# Editing an antibody Fv against an immunity 8 family protein

The target was an immunity 8 family protein from Betaproteobacteria, possibly a single domain of it: MRAQLKEMYSLQIPEMLKDFRPEASRNFGISIRLMIGPEGADQSESFDILVCTPTWIQDRLREEGCIWGRHMLITQEYDYKLILQSLSAYISSCTGKDWDEVANKVARIAAWEFEDYRPLN

The starting binder was an antibody Fv: VH: QVQLPESGPRLVKPSETLSLTCSVSGESIDGHFYSWTWIRQHPGKGLEWIGNIWQYFLTSYSPSLKTRLTISIDTSKNQFYLRLNSATAADTAVYYCARHNQRSHPPKDGQSGFDVWGQGTTVTVSS VL: DIVMTQSPLSLPVTPGEPASISCRSSQSLRRHPHHEMLDWYLQKPGQSPQLLIYLASHRASGVPDRFSGSGSGTYFTLKISRVEAEDVGVYYCMQNFFAPYTFGQGTKVEIK

In silico complex, binder last:
């Protein structure tokens, strides 16, 4: 089983990510939602990743003191094609015997909506 | 059970800052896939989403309020805040805080959407 | 912004009768795989709003099965198979597609 990126968007941006132009291309931080499921299947689950720049991180550190560096893709500037290529390359490398194994590999770079989920049964 | 009581001054003078607190109990405010939201309702009118705060202190604001609006969070107090500068009578409303469960595929025992609401607090802006 | 339009805005009903409310969005609310990002909320008199239906068709916890949601793309319907006196209030649809999240105008359901 192999992970496949099915859809990519942001809940913060009311336009397609390919068309998005931040006010400062070298100073932005946005949450990107990755809909990822098994290759060849019509299912997906949500994985969220913060895409941000070093300047954005520095501004947040000045305000907050420290921030956890989990689930981040750090880029010099907003480049839709580079972001898509980088995410797709990692996601397609995630393989396993079942979806839980695959999803846990994707979860190394992006917050999985079922991370730490404990079903009642 | 999760509760979201709102608190703050009920009367605000024009040109002053409207400030509200939402205290979250029953869960940690710093989880993934939840955003913490302010929604208001003018007298006799419908619901208006005004903004939220998300992980990494990310915020989204209603375009009509963006220039006057700040939403912030204090994870150590498990609270989030509304600050609306330069208040006018048009800001008179009931203000709700709400938890926005933004999972696209909710777990078996969960649901998505604005699944928890505060009781609401009425704020009047007048002299 | 996504514009949400409800119809009717006022719906007088007799207890035991069915009721139907429609909601239209100015753009498709579909996300992969087949999620329709449309919620319904009920605000009973003097109360906070409460989630009724999410993902167009899923009932929230504790919501009776007389409530059902349907629709896709840009057109959605909430149905009450038999209205009860406790169902009075204002019903709102909301797009849960992206910020700014927007509500319909509301439909006031009342006993005639």
């Amino acid at each position: 089983m192999r992970a496949q990126l099915k859809e990519m968007y942001s809940l913060q941006i009311p336009e397609m990510l390919k068309d998005f132009r931040p006010e400062a291309s070298r100073n932005f931080g946005i949450s990107i939602r990755l809909m990822i499921g098994p290759e060849g299947a019509d299912q997906s689950e949500s994985f969220d990743i913060l895409v941000c720049t070093p300047t954005w991180i520095q501004d947040r550190l000045r305000e907050e003191g420290c921030i956890w560096g989990r689930h981040m893709l750090i880029t010099q500037e907003y480049d839709y094609k580079l972001i898509l290529q980088s995410l797709s390359a990692y996601i397609s490398s995630c393989t396993g015997k079942d979806w839980d194994e695959v999803a846990n590999k994707v979860a190394r770079i992006a917050a999985w909506e079922f991370e730490d989920y404990r079903p009642l049964n | 059970q999760v509760q979201l009581p709102e608190s703050g001054p009920r009367l605000v003078k024009p040109s002053e800052t409207l400030s509200l607190t939402c205290s979250v109990s029953g869960e940690s405010i710093d989880g993934h896939f939840y955003s913490w939201t302010w929604i208001r309702q003018h007298p006799g009118k419908g619901l208006e989403w005004i903004g939220n705060i998300w992980q990494y202190f990310l915020t989204s604001y209603s375009p009509s309020l963006k220039t006057r609006l700040t939403i912030s969070i204090d994870t150590s107090k498990n609270q989030f805040y509304l600050r609306l500068n330069s208040a006018t009578a048009a800001d008179t409303a009931v203000y709700y805080c709400a938890r926005h469960n933004q999972r696209s595929h909710p777990p078996k025992d969960g649901q998505s959407g604005f699944d928890v609401w505060g009781q609401g607090t009425t704020v009047t802006v007048s002299s | 912004d996504i514009v949400m339009t409800q119809s009717p805005l006022s719906l007088p009903v007799t207890p035991g009768e069915p009721a139907s409310i429609s909601c239209r969005s100015s753009q498709s609310l579909r996300r992969h795989p087949h999620h329709e990002m449309l919620d319904w909320y009920l605000q009973k008199p003097g109360q906070s709003p409460q989630l009724l239906i999410y993902l167009a068709s899923h009932r929230a916890s504790g919501v009776p099965d007389r409530f059902s949601g349907s629709g896709s793309g840009t057109y959605f319907t909430l149905k009450i198979s038999r209205v009860e006196a406790e169902d009075v209030g204002v019903y709102y649809c909301m797009q849960n597609f992206f910020a700014p999240y927007t509500f319909g105008q509301g439909t006031k359901v009342e006993i005639k």

The site centered on strands carrying E7, Y9, S31, R33, M35 and E45 to D48. Around them lay the loops L11 to P14 and A111 to F114, with W56, R60 and E64 on a helical flank. Binder residues are prefixed H: (heavy chain) or L: (light chain) and numbered sequentially along each chain; unprefixed residues belong to the target.

All structures and effects on binding were computational predictions, and none was measured. Each step was made from and compared with the reference, the best design up to that point.

## 1. H:F57N and L:F98Y

With H:F57N and L:F98Y, predicted binding was unchanged, and the starting design remained the reference. In CDR-H2, H:F57 had rested against R60 and E64, whereas the asparagine hydrogen-bonded to E64 and, through its backbone, to R60. In CDR-L3, the tyrosine kept the phenylalanine's contact with L11 and P14 and added a hydrogen bond to the P14 backbone. New hydrogen bonds may have gained little because they replaced bonds to water.

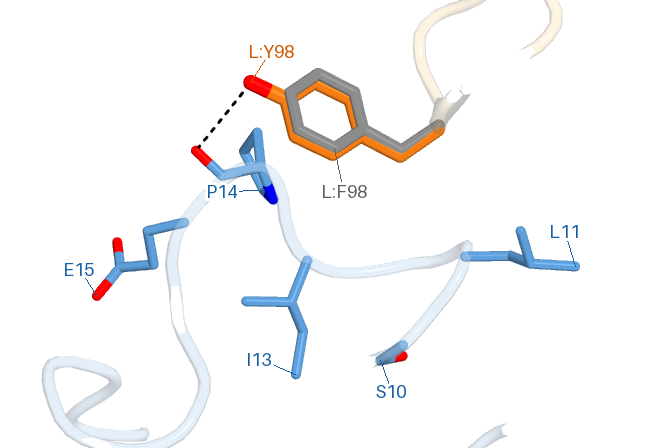
L:F98Y near L11 and P14, with the old side chain in gray, the new one in orange and target residues in blue. Throughout, dashed lines are the polar contacts of just the one model drawn; the discussion ignores those that don't recur across predictions.

## 2. H:F57A, H:T59I and H:S104G

The combination of H:F57A, H:T59I and H:S104G reduced predicted binding and was discarded. In CDR-H3, H:S104 had lain against M35 and hydrogen-bonded to S46 and, through its backbone, to E113. Glycine kept none of these contacts firmly. H:A57 hardly reached the helix, and position H:59 stayed marginal to Q12. New salt bridges from H:R103 to E113 and H:K108 to E45 did not compensate. The missing polar side chain at H:104 was a plausible cause, though it was not isolated.

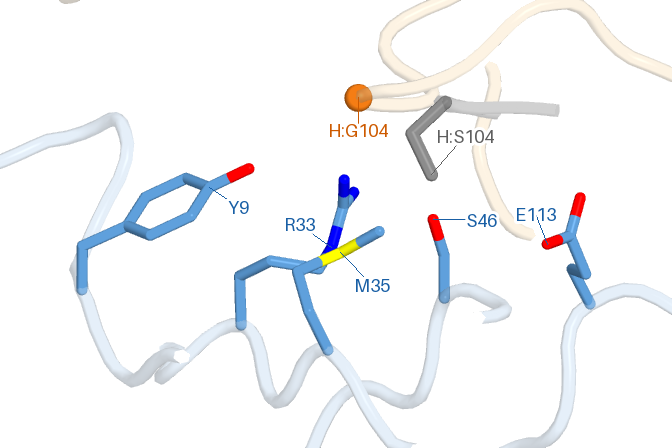
H:S104G with R33, M35, S46 and E113.

## 3. H:F33N, L:R31Q and L:H32G

Predicted binding was sharply reduced by H:F33N, L:R31Q and L:H32G, so the reference stood. The ring of H:F33, in CDR-H1, had nestled among R33, S46 to D48 and A111 to E113, while asparagine reached only E113. In CDR-L1, L:Q31 still lay against Y9 but lacked the arginine's salt bridge to E7. L:G32 gave up the histidine's hold on K6, E7 and S44. With both loops stripped of contacts, the loss could not be assigned to one edit.

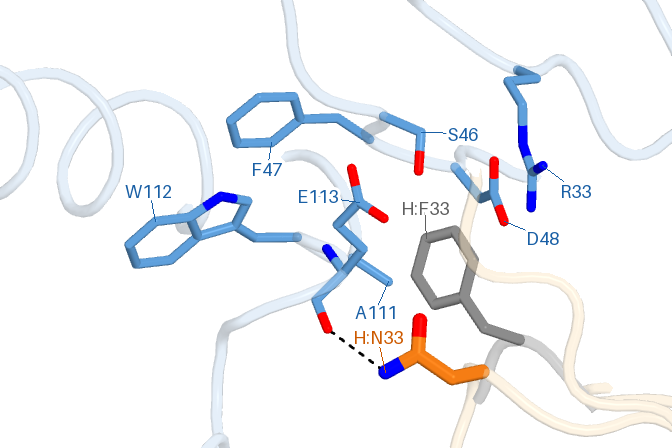
H:F33N among R33, S46 to D48 and A111 to E113.

## 4. H:S60D, H:S104E, L:P33A and L:F97R

H:S60D, H:S104E, L:P33A and L:F97R left predicted binding about level and were not retained. H:E104 exchanged the serine's contacts for a salt bridge to R33 and a hydrogen bond to Y9, which suggested that another polar group could serve there. H:D60 hydrogen-bonded to Q12, which serine had only grazed. L:A33 lost a faint contact with D42 and S44, and L:R97 remained peripheral to L11. The salt bridge between L:R31 and E7 also disappeared, so gains and losses may have cancelled.

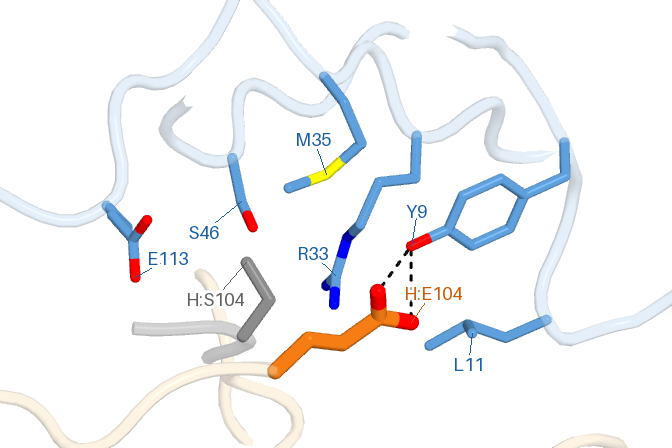
H:S104E with Y9, R33, S46 and E113.

## 5. H:W54N and L:A99V

Together, H:W54N and L:A99V improved predicted binding, and this design became the reference. In CDR-H2, a tryptophan lying against L11 and S31 gave way to an asparagine hydrogen-bonded to S31. In CDR-L3, the alanine's backbone bond to L11 was replaced by valine contact with Q12, I13 and P14. A branched nonpolar side chain plausibly suited that partly hydrophobic loop, as a small amide suited the serine hydroxyl, but their contributions were not separated.

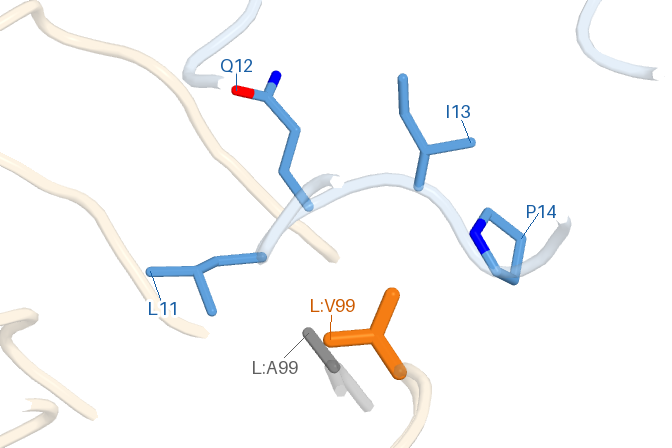
L:A99V beside the loop from L11 to P14.

## 6. H:S60L and H:P107N

After H:S60L and H:P107N, predicted binding was greatly reduced, and both were dropped. H:L60 pressed against Q12, where serine had made only slight contact. In CDR-H3, H:P107 had leaned on Y117, but asparagine found no stable partner. Contacts of H:D109 with L120 and L:H32 with K6 also vanished, as did the E7 salt bridge. Leucine may have crowded Q12, or removing the rigid proline may have loosened CDR-H3.

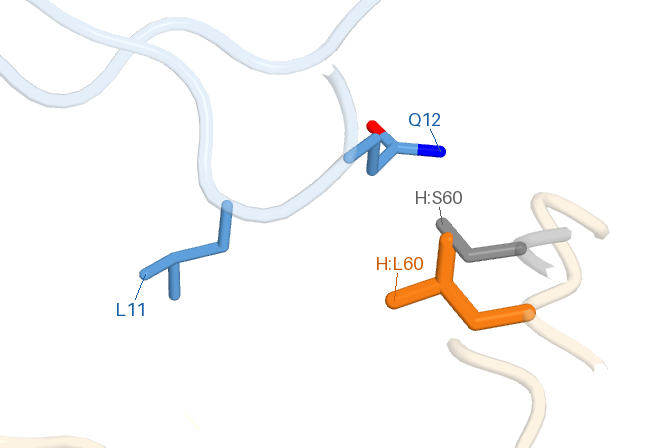
H:S60L beside L11 and Q12.

## 7. H:F33V, H:F57V and L:R31Y

H:F33V, H:F57V and L:R31Y reduced predicted binding severely and were rejected. The complex could not be modelled reliably, so the new contacts were unknown. The edits removed the widely engaged ring of H:F33, the ring touching E64, and the charge paired with E7. Valine was probably too small to replace H:F33, although this step could not establish that.

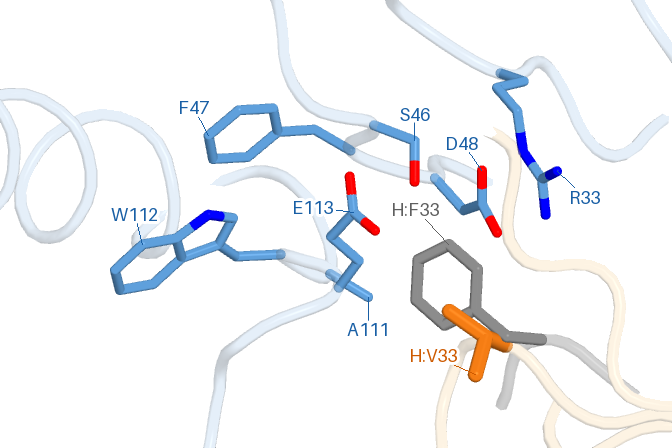
H:F33V with R33, F47, D48 and W112.

## 8. H:K108L, L:R31F and L:V99Q

A large reduction in predicted binding followed H:K108L, L:R31F and L:V99Q, leaving the reference in place. L:Q99 only brushed L11 and Q12, forfeiting the valine's fit along Q12 to P14. L:F31 kept contact with Y9 but could not form a salt bridge with E7, and neighboring L:H32 lost its K6 contact and backbone bond to E7. Position H:108 stayed marginal to Y117, so the light-chain edits were the likelier causes.

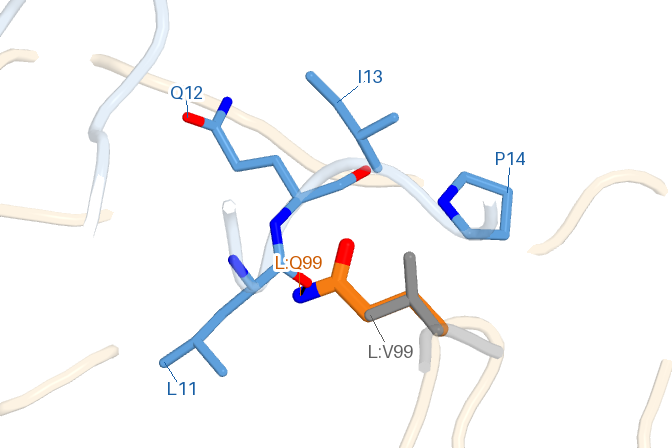
L:V99Q beside L11, Q12, I13 and P14.

## 9. H:S35L, L:H32V and L:F98R

Predicted binding improved with H:S35L, L:H32V and L:F98R, and all were carried forward. In CDR-H1, leucine reached Q12 from a position that had lacked any stable contact. H:N52, H:N54 and the H:L58 backbone also gained hydrogen bonds to Q12, whose amide can both donate and accept them. L:V32 traded the histidine's hydrogen bonds for contact with hydrophobic M35 while still touching E7. L:R98 retained P14 but lost E15. The closer enclosure of Q12 offered one explanation for the gain.

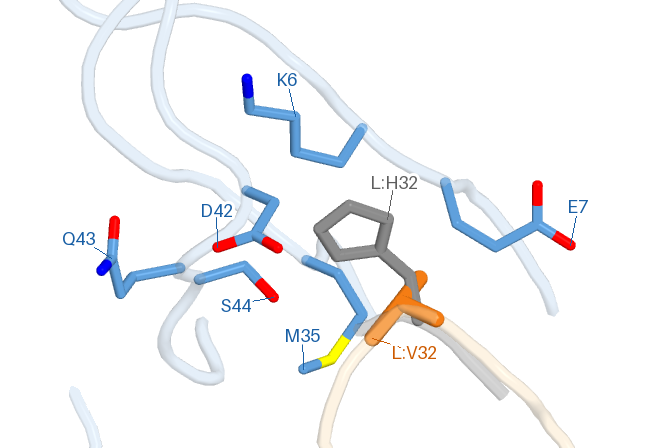
L:H32V with K6, E7, M35 and S44.

## 10. H:S28V and H:F33N

The pair H:S28V and H:F33N reduced predicted binding and was set aside. Position H:28 had no lasting target contact with either residue, making this the clearest evidence about H:F33. Asparagine replaced the ring's broad contacts with a hydrogen bond to the E113 backbone. H:L35, H:N52 and H:N54 also lost their grip on Q12, suggesting that the ring helped seat the surrounding loops.

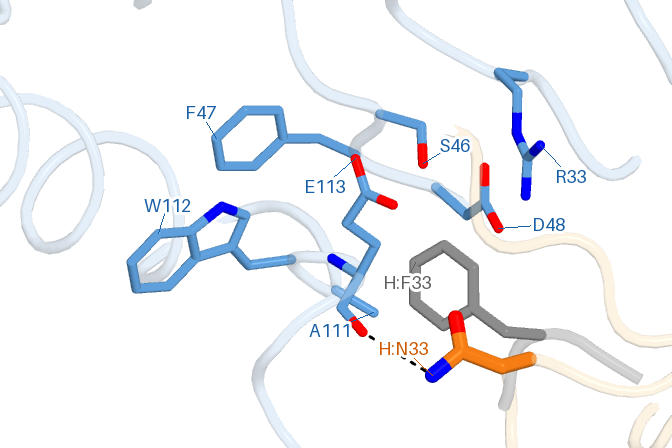
H:F33N with R33, D48, W112 and E113.

## 11. H:Q102T, H:S104T, H:H105K and L:Y101F

H:Q102T, H:S104T, H:H105K and L:Y101F improved predicted binding, giving a new reference. In CDR-H3, H:T102 kept the glutamine's L11 contact and backbone bond to R33, and added a side-chain bond to R33. H:T104 preserved the bond to S46 and the backbone bond to E113. H:K105 still lay against E45 and F114, but traded the histidine's side-chain hydrogen bonds for a salt bridge to E45. In CDR-L3, L:F101 lost the tyrosine's bond to the L11 backbone. Better charge pairing and stiffer, beta-branched residues may both have helped.

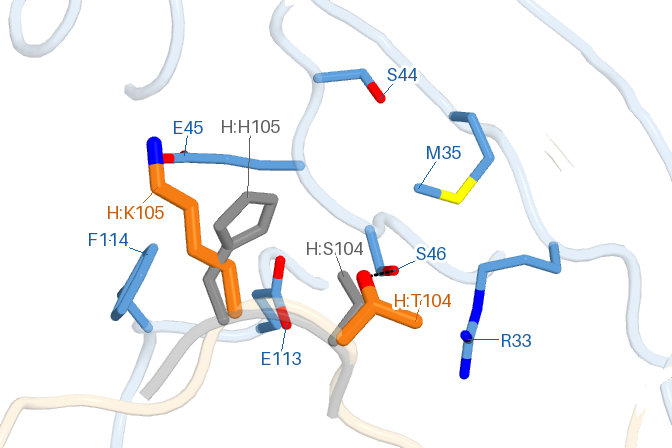
H:H105K and H:S104T with E45, S46, E113 and F114.

## 12. H:F33S and L:H35R

With H:F33S and L:H35R, predicted binding was reduced, and neither was kept. Serine made only glancing contact with D48 and E113, vacating most of the surface the ring had covered. In CDR-L1, arginine exchanged the histidine's M35 contact for a hydrogen bond to the S44 backbone. Both edits sacrificed packing, and the result again pointed to a need for bulk at H:33.

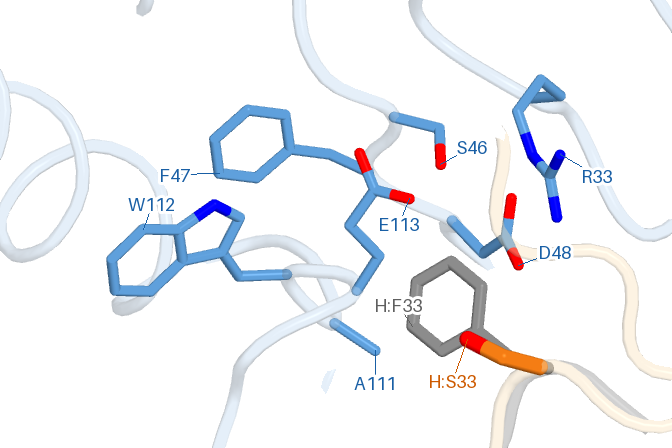
H:F33S with R33, F47, D48 and E113.

## 13. H:N54K, H:R103P and H:D109N

Introducing H:N54K, H:R103P and H:D109N strongly reduced predicted binding, so the reference was retained. H:K54 gained a salt bridge to D48 and kept the S31 hydrogen bond, but lost the one to Q12. Nearby, H:L58 came away from G29 and W56. H:P103 lost the arginine's bond to the E113 backbone and its packing against E113 and Y117, while the previously marginal H:109 now reached E113 and F114. The long lysine may have displaced CDR-H2, or proline may have distorted CDR-H3.

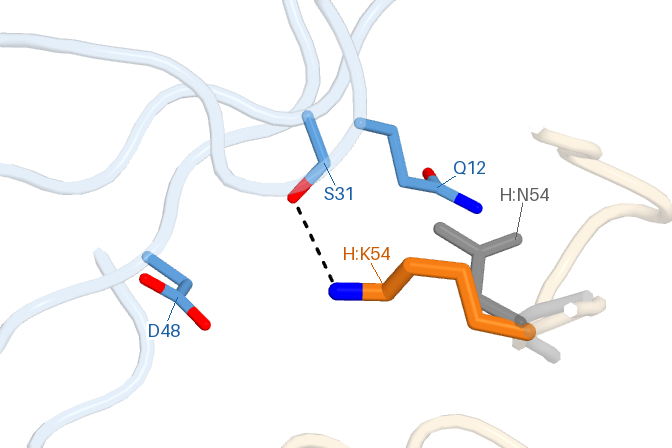
H:N54K with Q12, S31 and D48.

## 14. H:H32S and H:F57G

Predicted binding was essentially unchanged by H:H32S and H:F57G, which were not adopted. In CDR-H1, serine lost the histidine's hydrogen bond to H71 and most of its contact with A111. Glycine gave up the packing against R60 and E64, although the H:Y56 backbone gained a bond to R60. These contacts at the edge of the site apparently contributed little.

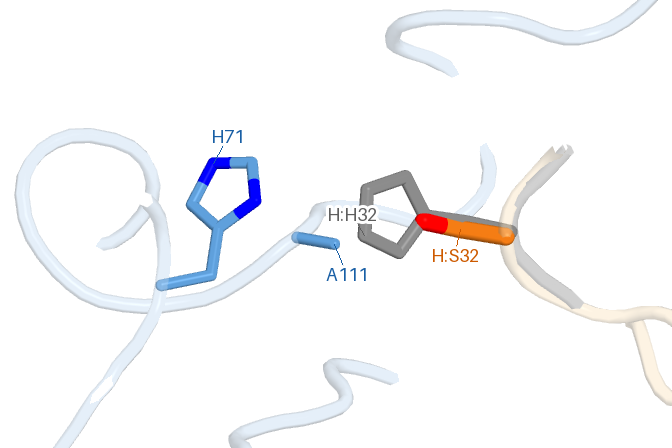
H:H32S near H71 and A111.

## 15. H:N54D, H:F57G and L:H34G

H:N54D, H:F57G and L:H34G made no appreciable difference to predicted binding, and the reference stayed. H:D54 kept the hydrogen bond to S31 but not to Q12. H:G57 again scarcely met R60, and in CDR-L1 L:G34 lost the histidine's packing and hydrogen bond with D42. A short polar residue thus seemed sufficient at H:54, and the D42 contact seemed dispensable.

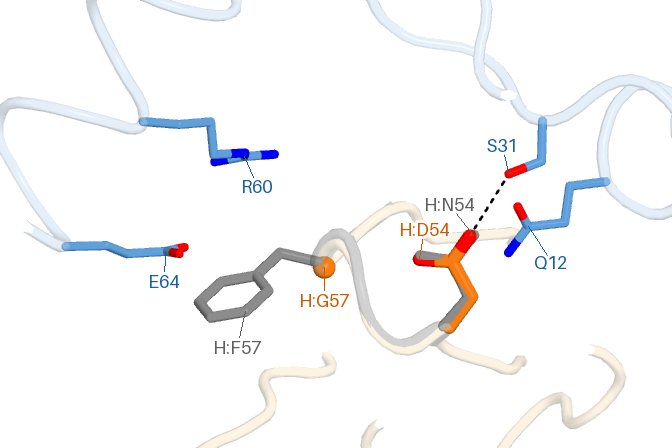
H:N54D and H:F57G with Q12, S31, R60 and E64.

## 16. H:D30T, H:S60A, L:H35I and L:A56G

Under H:D30T, H:S60A, L:H35I and L:A56G, predicted binding held steady, and the edits were not taken up. H:A60 still touched Q12 without the serine's hydrogen bond to its backbone, suggesting that small size mattered more than the hydroxyl. L:I35 made less contact with M35 than histidine had, while H:T104 gained some. Positions H:30 and L:56 had no persistent target contact before or after.

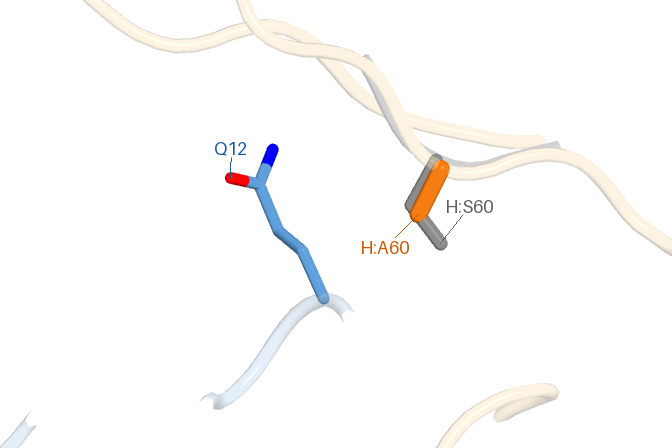
H:S60A beside Q12.

## The final design and the target's preferences

The best design was the reference from step 11: VH: QVQLPESGPRLVKPSETLSLTCSVSGESIDGHFYLWTWIRQHPGKGLEWIGNINQYFLTSYSPSLKTRLTISIDTSKNQFYLRLNSATAADTAVYYCARHNTRTKPPKDGQSGFDVWGQGTTVTVSS VL: DIVMTQSPLSLPVTPGEPASISCRSSQSLRRVPHHEMLDWYLQKPGQSPQLLIYLASHRASGVPDRFSGSGSGTYFTLKISRVEAEDVGVYYCMQNFRVPFTFGQGTKVEIK

It carried H:S35L, H:W54N, H:Q102T, H:S104T, H:H105K, L:H32V, L:F98R, L:A99V and L:Y101F. Its interface was modelled confidently, and predicted binding was greatly improved over the start.

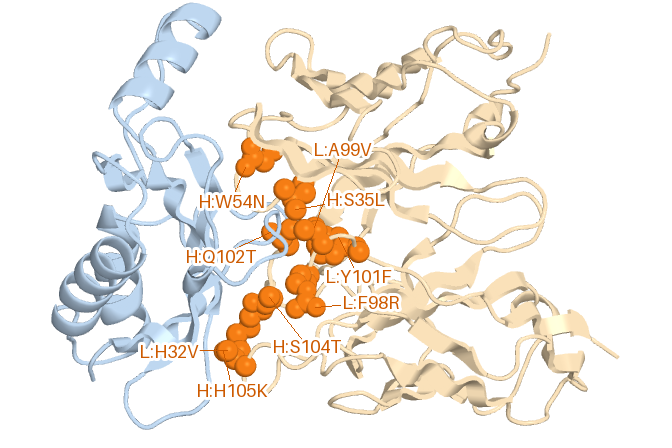
The final complex, with the target in pale blue, the binder in pale orange and side chains differing from the start as orange spheres.

Because edits came in groups, preferences at single positions remained inferences. The predictions most consistently favored a large aromatic ring at H:33, between R33, S46 to D48 and A111 to E113. Along L11 to P14, they favored nonpolar contact from H:L35 and L:V99, a short polar residue at H:54 facing S31 and Q12, and a compact residue at H:60. In CDR-H3, they favored threonines facing R33 and S46 and a lysine at H:105 beside E45. In CDR-L1, they favored valine at L:32 against M35 and arginine at L:31 near E7 and Y9, although its salt bridge was once lost without net cost.

Positions H:32, H:57 and L:34 appeared permissive. The predictions argued against shrinking H:F33 or replacing L:R31 and, more tentatively, against glycine at H:104, glutamine at L:99, leucine at H:60, lysine at H:54, proline at H:103 and loss of H:P107.